An isoleucine on a helix of the target, a DUF4303 domain-containing protein from Eikenella, sat amid hydrophobic side chains from two helices of a 69-residue minibinder. All structures and binding effects described here were calculated, and none was measured.

Target sequence: MIKNILFQAVKDDFLQLAKLAKGREIYGCTLVTGSDFGNVAMKIAVYTKRNREPNWYADEWELDSSDLSSSALSEVDKKIMARLIEKQECLKNDMLPLFVGALKELKNFLGGQEIADAGRICFFVSVIDDDGSVEAQTAQELNSNAIFQAFSSR

Starting binder: MPFLKFAEIDGHMEGKSPSEKADILEEMLKEILEALKNGDDEFLSQFPKEEIRELVRLYRKYRKKKEEQ

In silico complex, binder last:
């Protein structure tokens, strides 16, 4: 049910955040959720003029879909929260594959676009207050070996 | 964190059994769920996402304690 609207919202919000990047090179894209997987937002990372060293800690990234005035992910977020209330259990088994799938579809979409070079972006799922295992696992699944090696030596 | 909502919840829950606490939280969550389904953004503005997640966590906690008796 939620899959198609999540995939579209991820694309829409990425495009909005990319406009705010104002031509800076995007090197990171993550879907951020809590430990119960009952919410979603997107963050992207851009290089700055002074610092070409990637920062892989998404809580420090400036471009956040929750700051957008018309975020499509904010509507999907409400639907996920309603499901958390209804199920009253952690949603990881249902939602993690959907978040990974959405990032795969975004990566495919960006392969045909000039706004960002998907082959130079590290995609992963971030979990607040987690031990980093989901981040590492999803980064390994979603990226080339070269990008994953850069992410994992962080 | 939504400390204001916690302060209100703490006052309503003071001195109550786990079963009574679960009932209070269940009623609050039913209203929030209805608002999410209806897109009632004015009502939802009273509950930041972090508060809703904490209410769900607390409800699970007290429901579980009731069932362990």
């Amino acid at each position: 049910m939620i899959k198609n609207i999540l995939f579209q919202a991820v694309k829409d919000d990425f495009l909005q955040l990319a406009k705010l990047a104002k031509g800076r090179e995007i090197y990171g894209c993550t879907l951020v959720t809590g430990s119960d997987f009952g919410n979603v937002a997107m963050k992207i990372a851009v290089y700055t003029k002074r610092n070409r060293e990637p920062n892989w800690y998404a809580d420090e990234w400036e471009l956040d879909s929750s700051d957008l005035s018309s975020s499509a992910l904010s509507e999907v977020d409400k639907k996920i929260m309603a499901r958390l209330i209804e199920k009253q259990e952690c949603l990881k088994n249902d939602m993690l594959p959907l978040f990974v799938g959405a990032l795969k579809e975004l990566k495919n979409f960006l392969g045909g676009q000039e706004i960002a070079d998907a082959g130079r972006i590290c995609f992963f799922v971030s979990v607040i207050d987690d031990d980093g295992s989901v981040e590492a696992q999803t980064a390994q699944e979603l990226n080339s070996n070269a990008i994953f090696q850069a992410f994992s030596s962080r | 964190m939504p400390f204001l909502k916690f302060a209100e919840i703490d006052g309503h829950m003071e001195g109550k059994s786990p079963s009574e606490k679960a009932d209070i939280l269940e009623e609050m969550l039913k209203e929030i769920l209805e608002a999410l389904k209806n897109g009632d953004d004015e009502f939802l503005s009273q509950f930041p996402k972090e508060e809703i997640r904490e209410l769900v966590r607390l409800y699970r906690k007290y429901r579980k304690k009731k069932e362990e008796q």

That residue, target Ile85, touched binder Leu29, Ile32 and Leu33 on helix 2 and Ile52 and Val56 on helix 4. Beside it, target Met81 and Ala82 extended the nonpolar patch, which was bordered by Asp77, Lys78 and Glu86 and by loops carrying Asp36 and Gln88. Every edit was made in the binder, starting from the best design so far.

## L36R + R53V + Y59L

With L36R + R53V + Y59L, predicted binding weakened sharply. Binder Leu36 had lain against target Lys78, Met81 and Ala82, Arg53 had formed a salt bridge with target Asp36, and Tyr59 had rested on Gln88. The variant had no reliable pose, so no edit could be singled out.

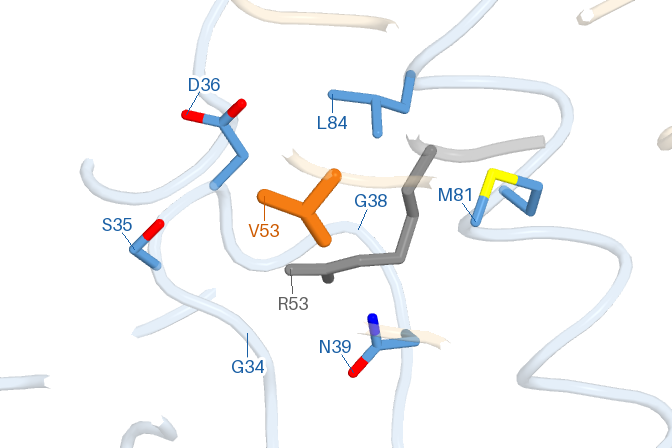
R53V near target Asp36, Asn39 and Met81, with the old side chain gray, the new one orange and target residues blue. These views use one predicted model apiece and draw its polar contacts as dashes; some don't hold up in repeat predictions, and the text doesn't count them.

## L33E + D41L

Adding L33E + D41L was expected to make binding far weaker. Binder Leu33 had covered target Ala82, Ile85 and Glu86, while Asp41 on helix 3 paired with Lys78. The new placement was uncertain, but setting a carboxylate beside Glu86 and removing the partner of Lys78 could both have been costly.

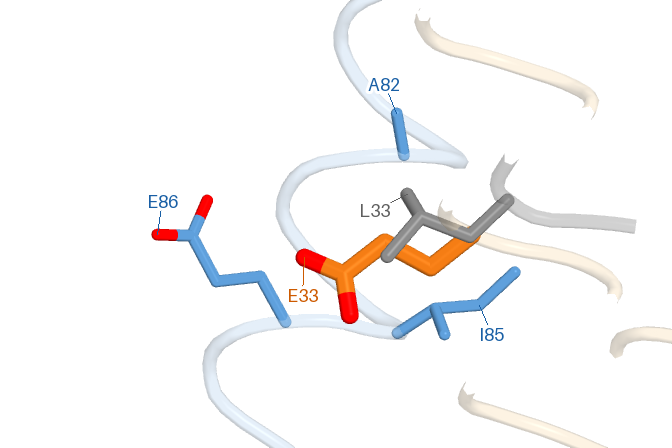
L33E beside target Ala82, Ile85 and Glu86.

## L29I + L33K

The binder bearing L29I + L33K was predicted to engage the target less tightly than the starting design. Both leucines had touched target Ile85. One edit moved a branch toward the backbone and the other added a charge, but no dependable pose showed their effects.

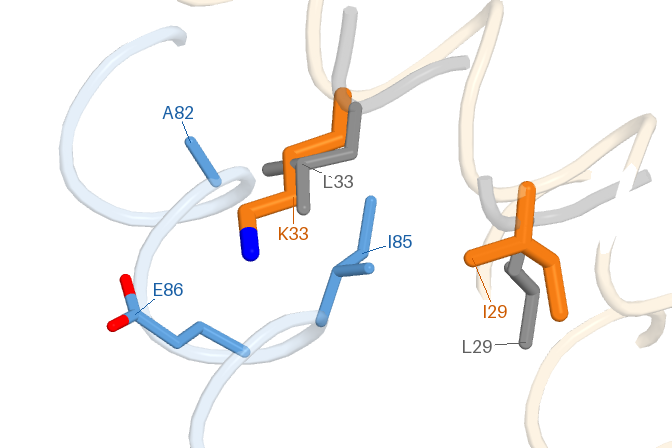
L29I + L33K near target Ala82, Ile85 and Glu86.

## I32V + L33Y + L36F

I32V + L33Y + L36F was a predicted setback. The original residues had covered the target helix from Lys78 to Glu86. The replacements remained largely hydrophobic, so a shorter side chain and two rings may have fitted poorly, although the pose was too uncertain to tell.

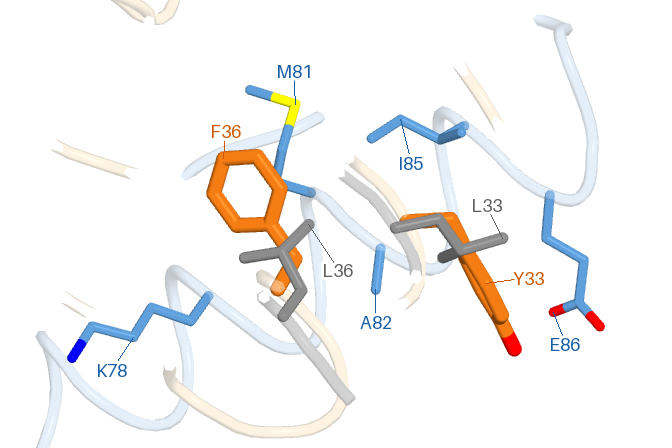
L33Y + L36F along target Lys78, Met81, Ala82 and Ile85.

## L55M + Y59N

With L55M + Y59N, modelled binding improved, and both edits were carried forward. Where binder Tyr59 had leaned on target Gln88, Asn59 formed a hydrogen bond to it, as one amide readily does with another. Binder Val56 also reached Gln88, while Arg53 left Gly34. Position 55 made no lasting contact either way, making the hydrogen bond a plausible but unisolated cause.

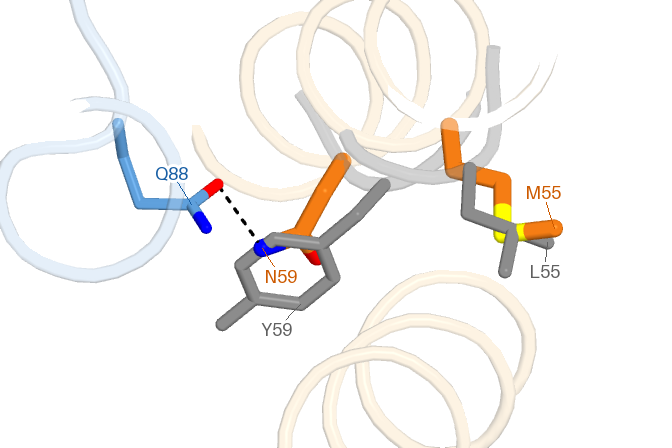
L55M + Y59N with target Gln88.

## L33I + K49M + R63T

Adding L33I + K49M + R63T made computed binding much weaker and left the pose unresolved. Binder Lys49 had lain against target Met81 and paired its charge with Asp77, which methionine cannot do. Yet Leu33 had also changed shape over Ile85, and Arg63, which only grazed Gln88, had been shortened.

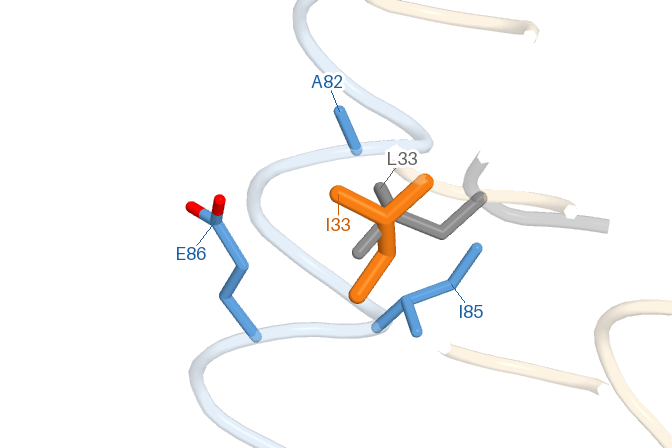
L33I beside target Ala82, Ile85 and Glu86.

## I32V + R60V + R63Y

The binder bearing I32V + R60V + R63Y held the target less tightly in the prediction than the best design so far. Val32 still touched target Ile85. Val60 kept the arginine's contact with Gln88 but not with Glu89, and Tyr63 lost even a glancing hold on Gln88. Thinner coverage may have accounted for the decline.

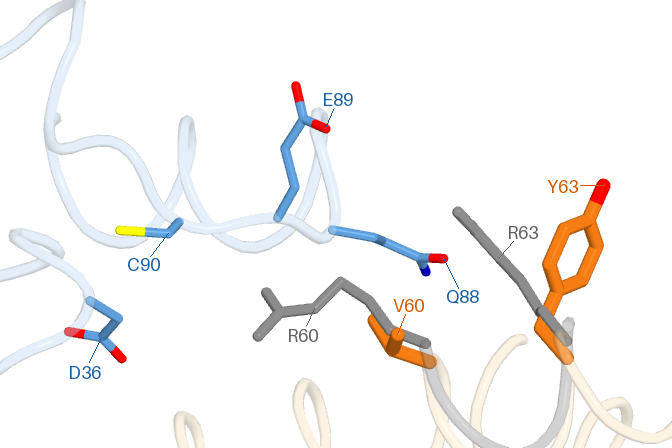
R60V + R63Y near target Gln88 and Glu89.

## L29M + D41V + R60E

L29M + D41V + R60E amounted to a large predicted setback, with no trustworthy pose. The edits reshaped a contact with target Ile85, removed the charge facing Lys78 and put an acid where arginine had met Glu89. Any of these could have contributed.

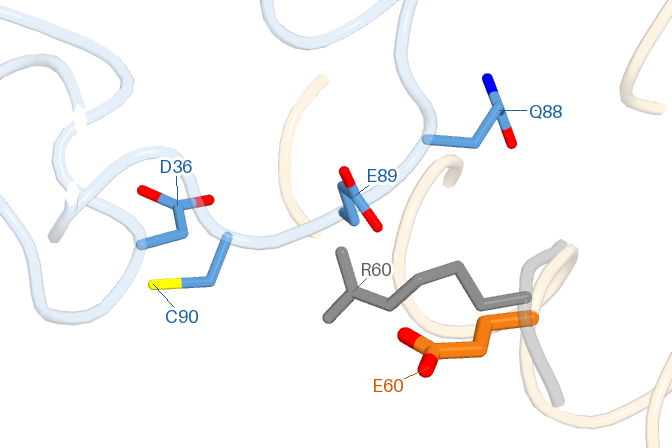
R60E near target Gln88 and Glu89.

## L33K

With L33K alone, predicted binding held about steady, and the edit was not kept. Lysine touched target Ala82, Ile85 and Glu86 as leucine had, presumably through its hydrocarbon stem. Binder Lys37 lost its salt bridge to Glu86, while Leu44 gained contact with Lys78. This tolerance suggested that the earlier L29I + L33K variant had suffered from L29I or from the combination.

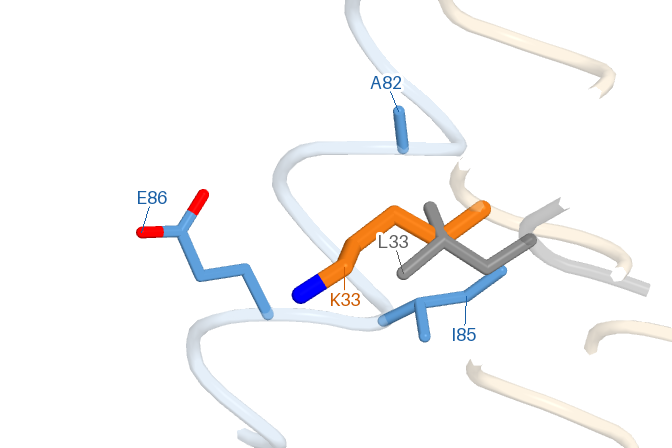
L33K against target Ala82, Ile85 and Glu86.

## D41Y

Adding D41Y was expected to weaken binding. Tyrosine lay against target Lys78 and hydrogen-bonded to it, but the aspartate's salt bridge was gone, as was a hydrogen bond from binder Arg53 to target Asn39. A neutral partner apparently served Lys78 less well than a charged one.

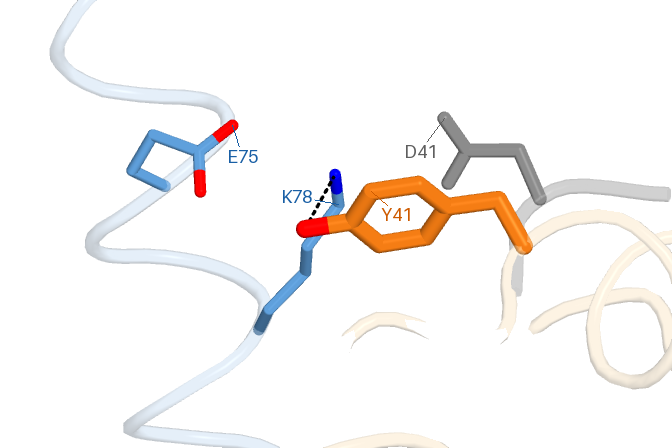
D41Y near target Glu75 and Lys78.

## L36Q + D41N

The binder bearing L36Q + D41N was modelled as engaging the target far less tightly than the best design so far, and had no settled pose. One amide replaced the leucine over target Met81 and Ala82, and another the acid facing Lys78. Hydrophobic contact and charge pairing were probably lost together.

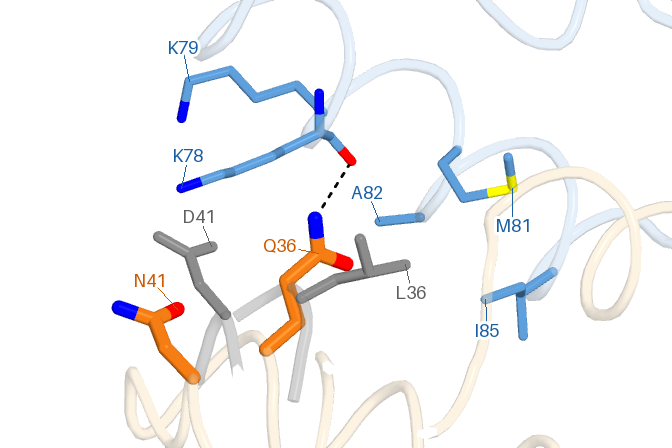
L36Q + D41N near target Lys78, Met81 and Ala82.

## L29D + L33M + R60W

L29D + L33M + R60W was a severe setback by calculation. Both leucines had touched target Ile85, and Arg60 had met Gln88 and Glu89. Aspartate is costly to bury against a hydrocarbon, but without a credible pose its effect could not be separated from those of methionine and the bulky tryptophan.

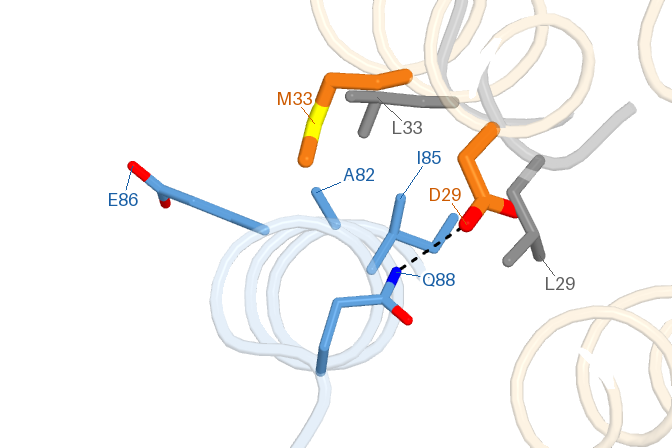
L29D + L33M near target Ile85, Glu86 and Gln88.

## R53A

With R53A, predicted binding improved greatly, and the edit was carried forward. Binder Arg53 had touched target Asp36, Met81 and Leu84 and hydrogen-bonded to Asn39, whereas alanine only brushed Asp36 and Leu84. Binder Arg57, one helical turn along, now lay against Asp36 and formed a salt bridge with it. Removing the long side chain seemingly made room for a better-placed arginine.

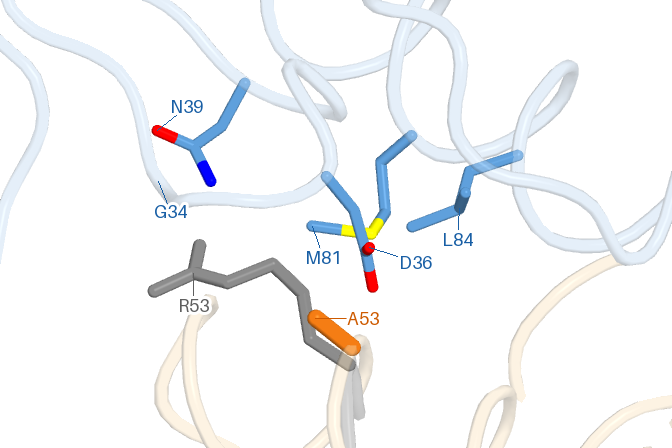
R53A near target Asp36, Asn39, Met81 and Leu84.

## L36E

Adding L36E made modelled binding weaker. Glutamate retained the leucine's contacts with target Lys78, Met81 and Ala82 and gained a salt bridge to Lys79, while binder Ile32 reached Met81. However, binder Lys37 lost its pairing with Glu86, and Asp41 sat close to the like-charged target Glu75. That repulsion and the cost of a charge on a nonpolar patch probably outweighed the gains.

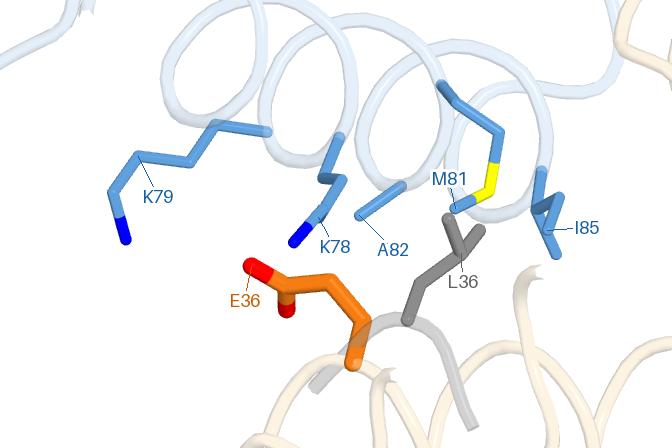
L36E among target Lys78, Lys79, Met81 and Ala82.

## L36I + I52Y

The binder bearing L36I + I52Y was predicted to grip the target far less tightly than the best design so far. Ile36 touched only target Ala82, losing Lys78 and Met81, and Tyr52 kept Met81 but lost Ile85. The paired losses suggested that this patch required the right shape as well as hydrophobicity.

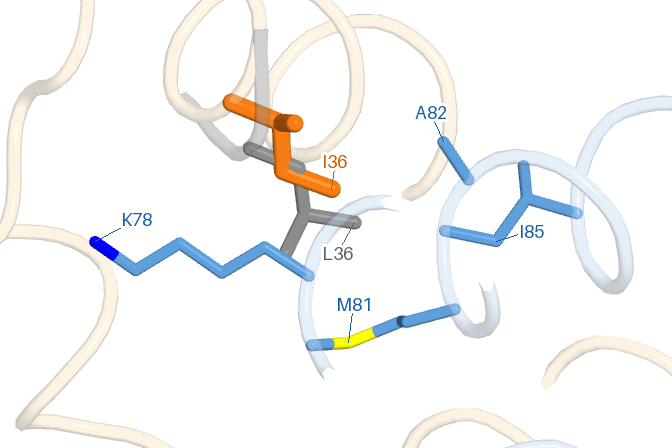
L36I near target Lys78, Met81, Ala82 and Ile85.

## D10Q + R60K + K66A

D10Q + R60K + K66A was a predicted improvement, and all three edits were kept. Binder Arg60 had rested on target Gln88 and Glu89 and hydrogen-bonded to the Gln88 backbone, while lysine only skimmed the two residues. Positions 10 and 66 had no persistent target contact before or after. The contacts did not explain the gain.

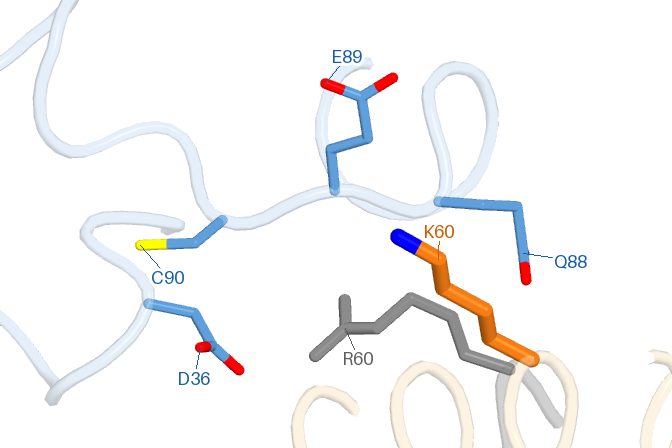
R60K near target Gln88 and Glu89.

## What the target favored

The best design overall carried D10Q + R53A + L55M + Y59N + R60K + K66A. It had a confidently modelled interface and was predicted to bind far better than the starting design.

Final binder: MPFLKFAEIQGHMEGKSPSEKADILEEMLKEILEALKNGDDEFLSQFPKEEIAEMVRLNKKYRKKAEEQ

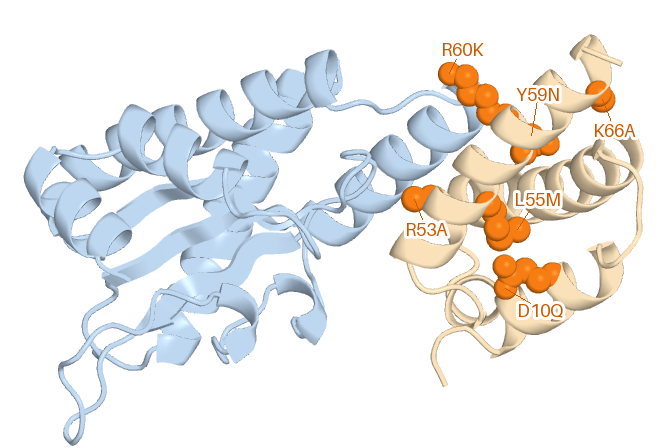
The final complex, with the target pale blue, the binder pale orange and side chains changed from the start as orange spheres.

The predictions favored aliphatic side chains over target Met81, Ala82 and Ile85, supplied by binder Leu29, Ile32, Leu33, Leu36, Ile52 and Val56. Position 33 also accepted lysine, whereas every variant that replaced Leu36 fared worse.

Around that core, the favored design matched charges: binder Asp41 with target Lys78, Lys49 with Asp77, Arg57 with Asp36, and Lys37 with Glu86, though the last pair could be lost at little apparent cost. A small residue at binder position 53 gave the clearest gain, apparently by opening target Asp36 to Arg57. Asn59 offered Gln88 a hydrogen bond, although it was never tested alone.

The predictions argued against an acid at binder position 36, against removing the negative charge at 41 and, on the less certain evidence of combined edits, against aromatic rings or altered branching in the aliphatic core.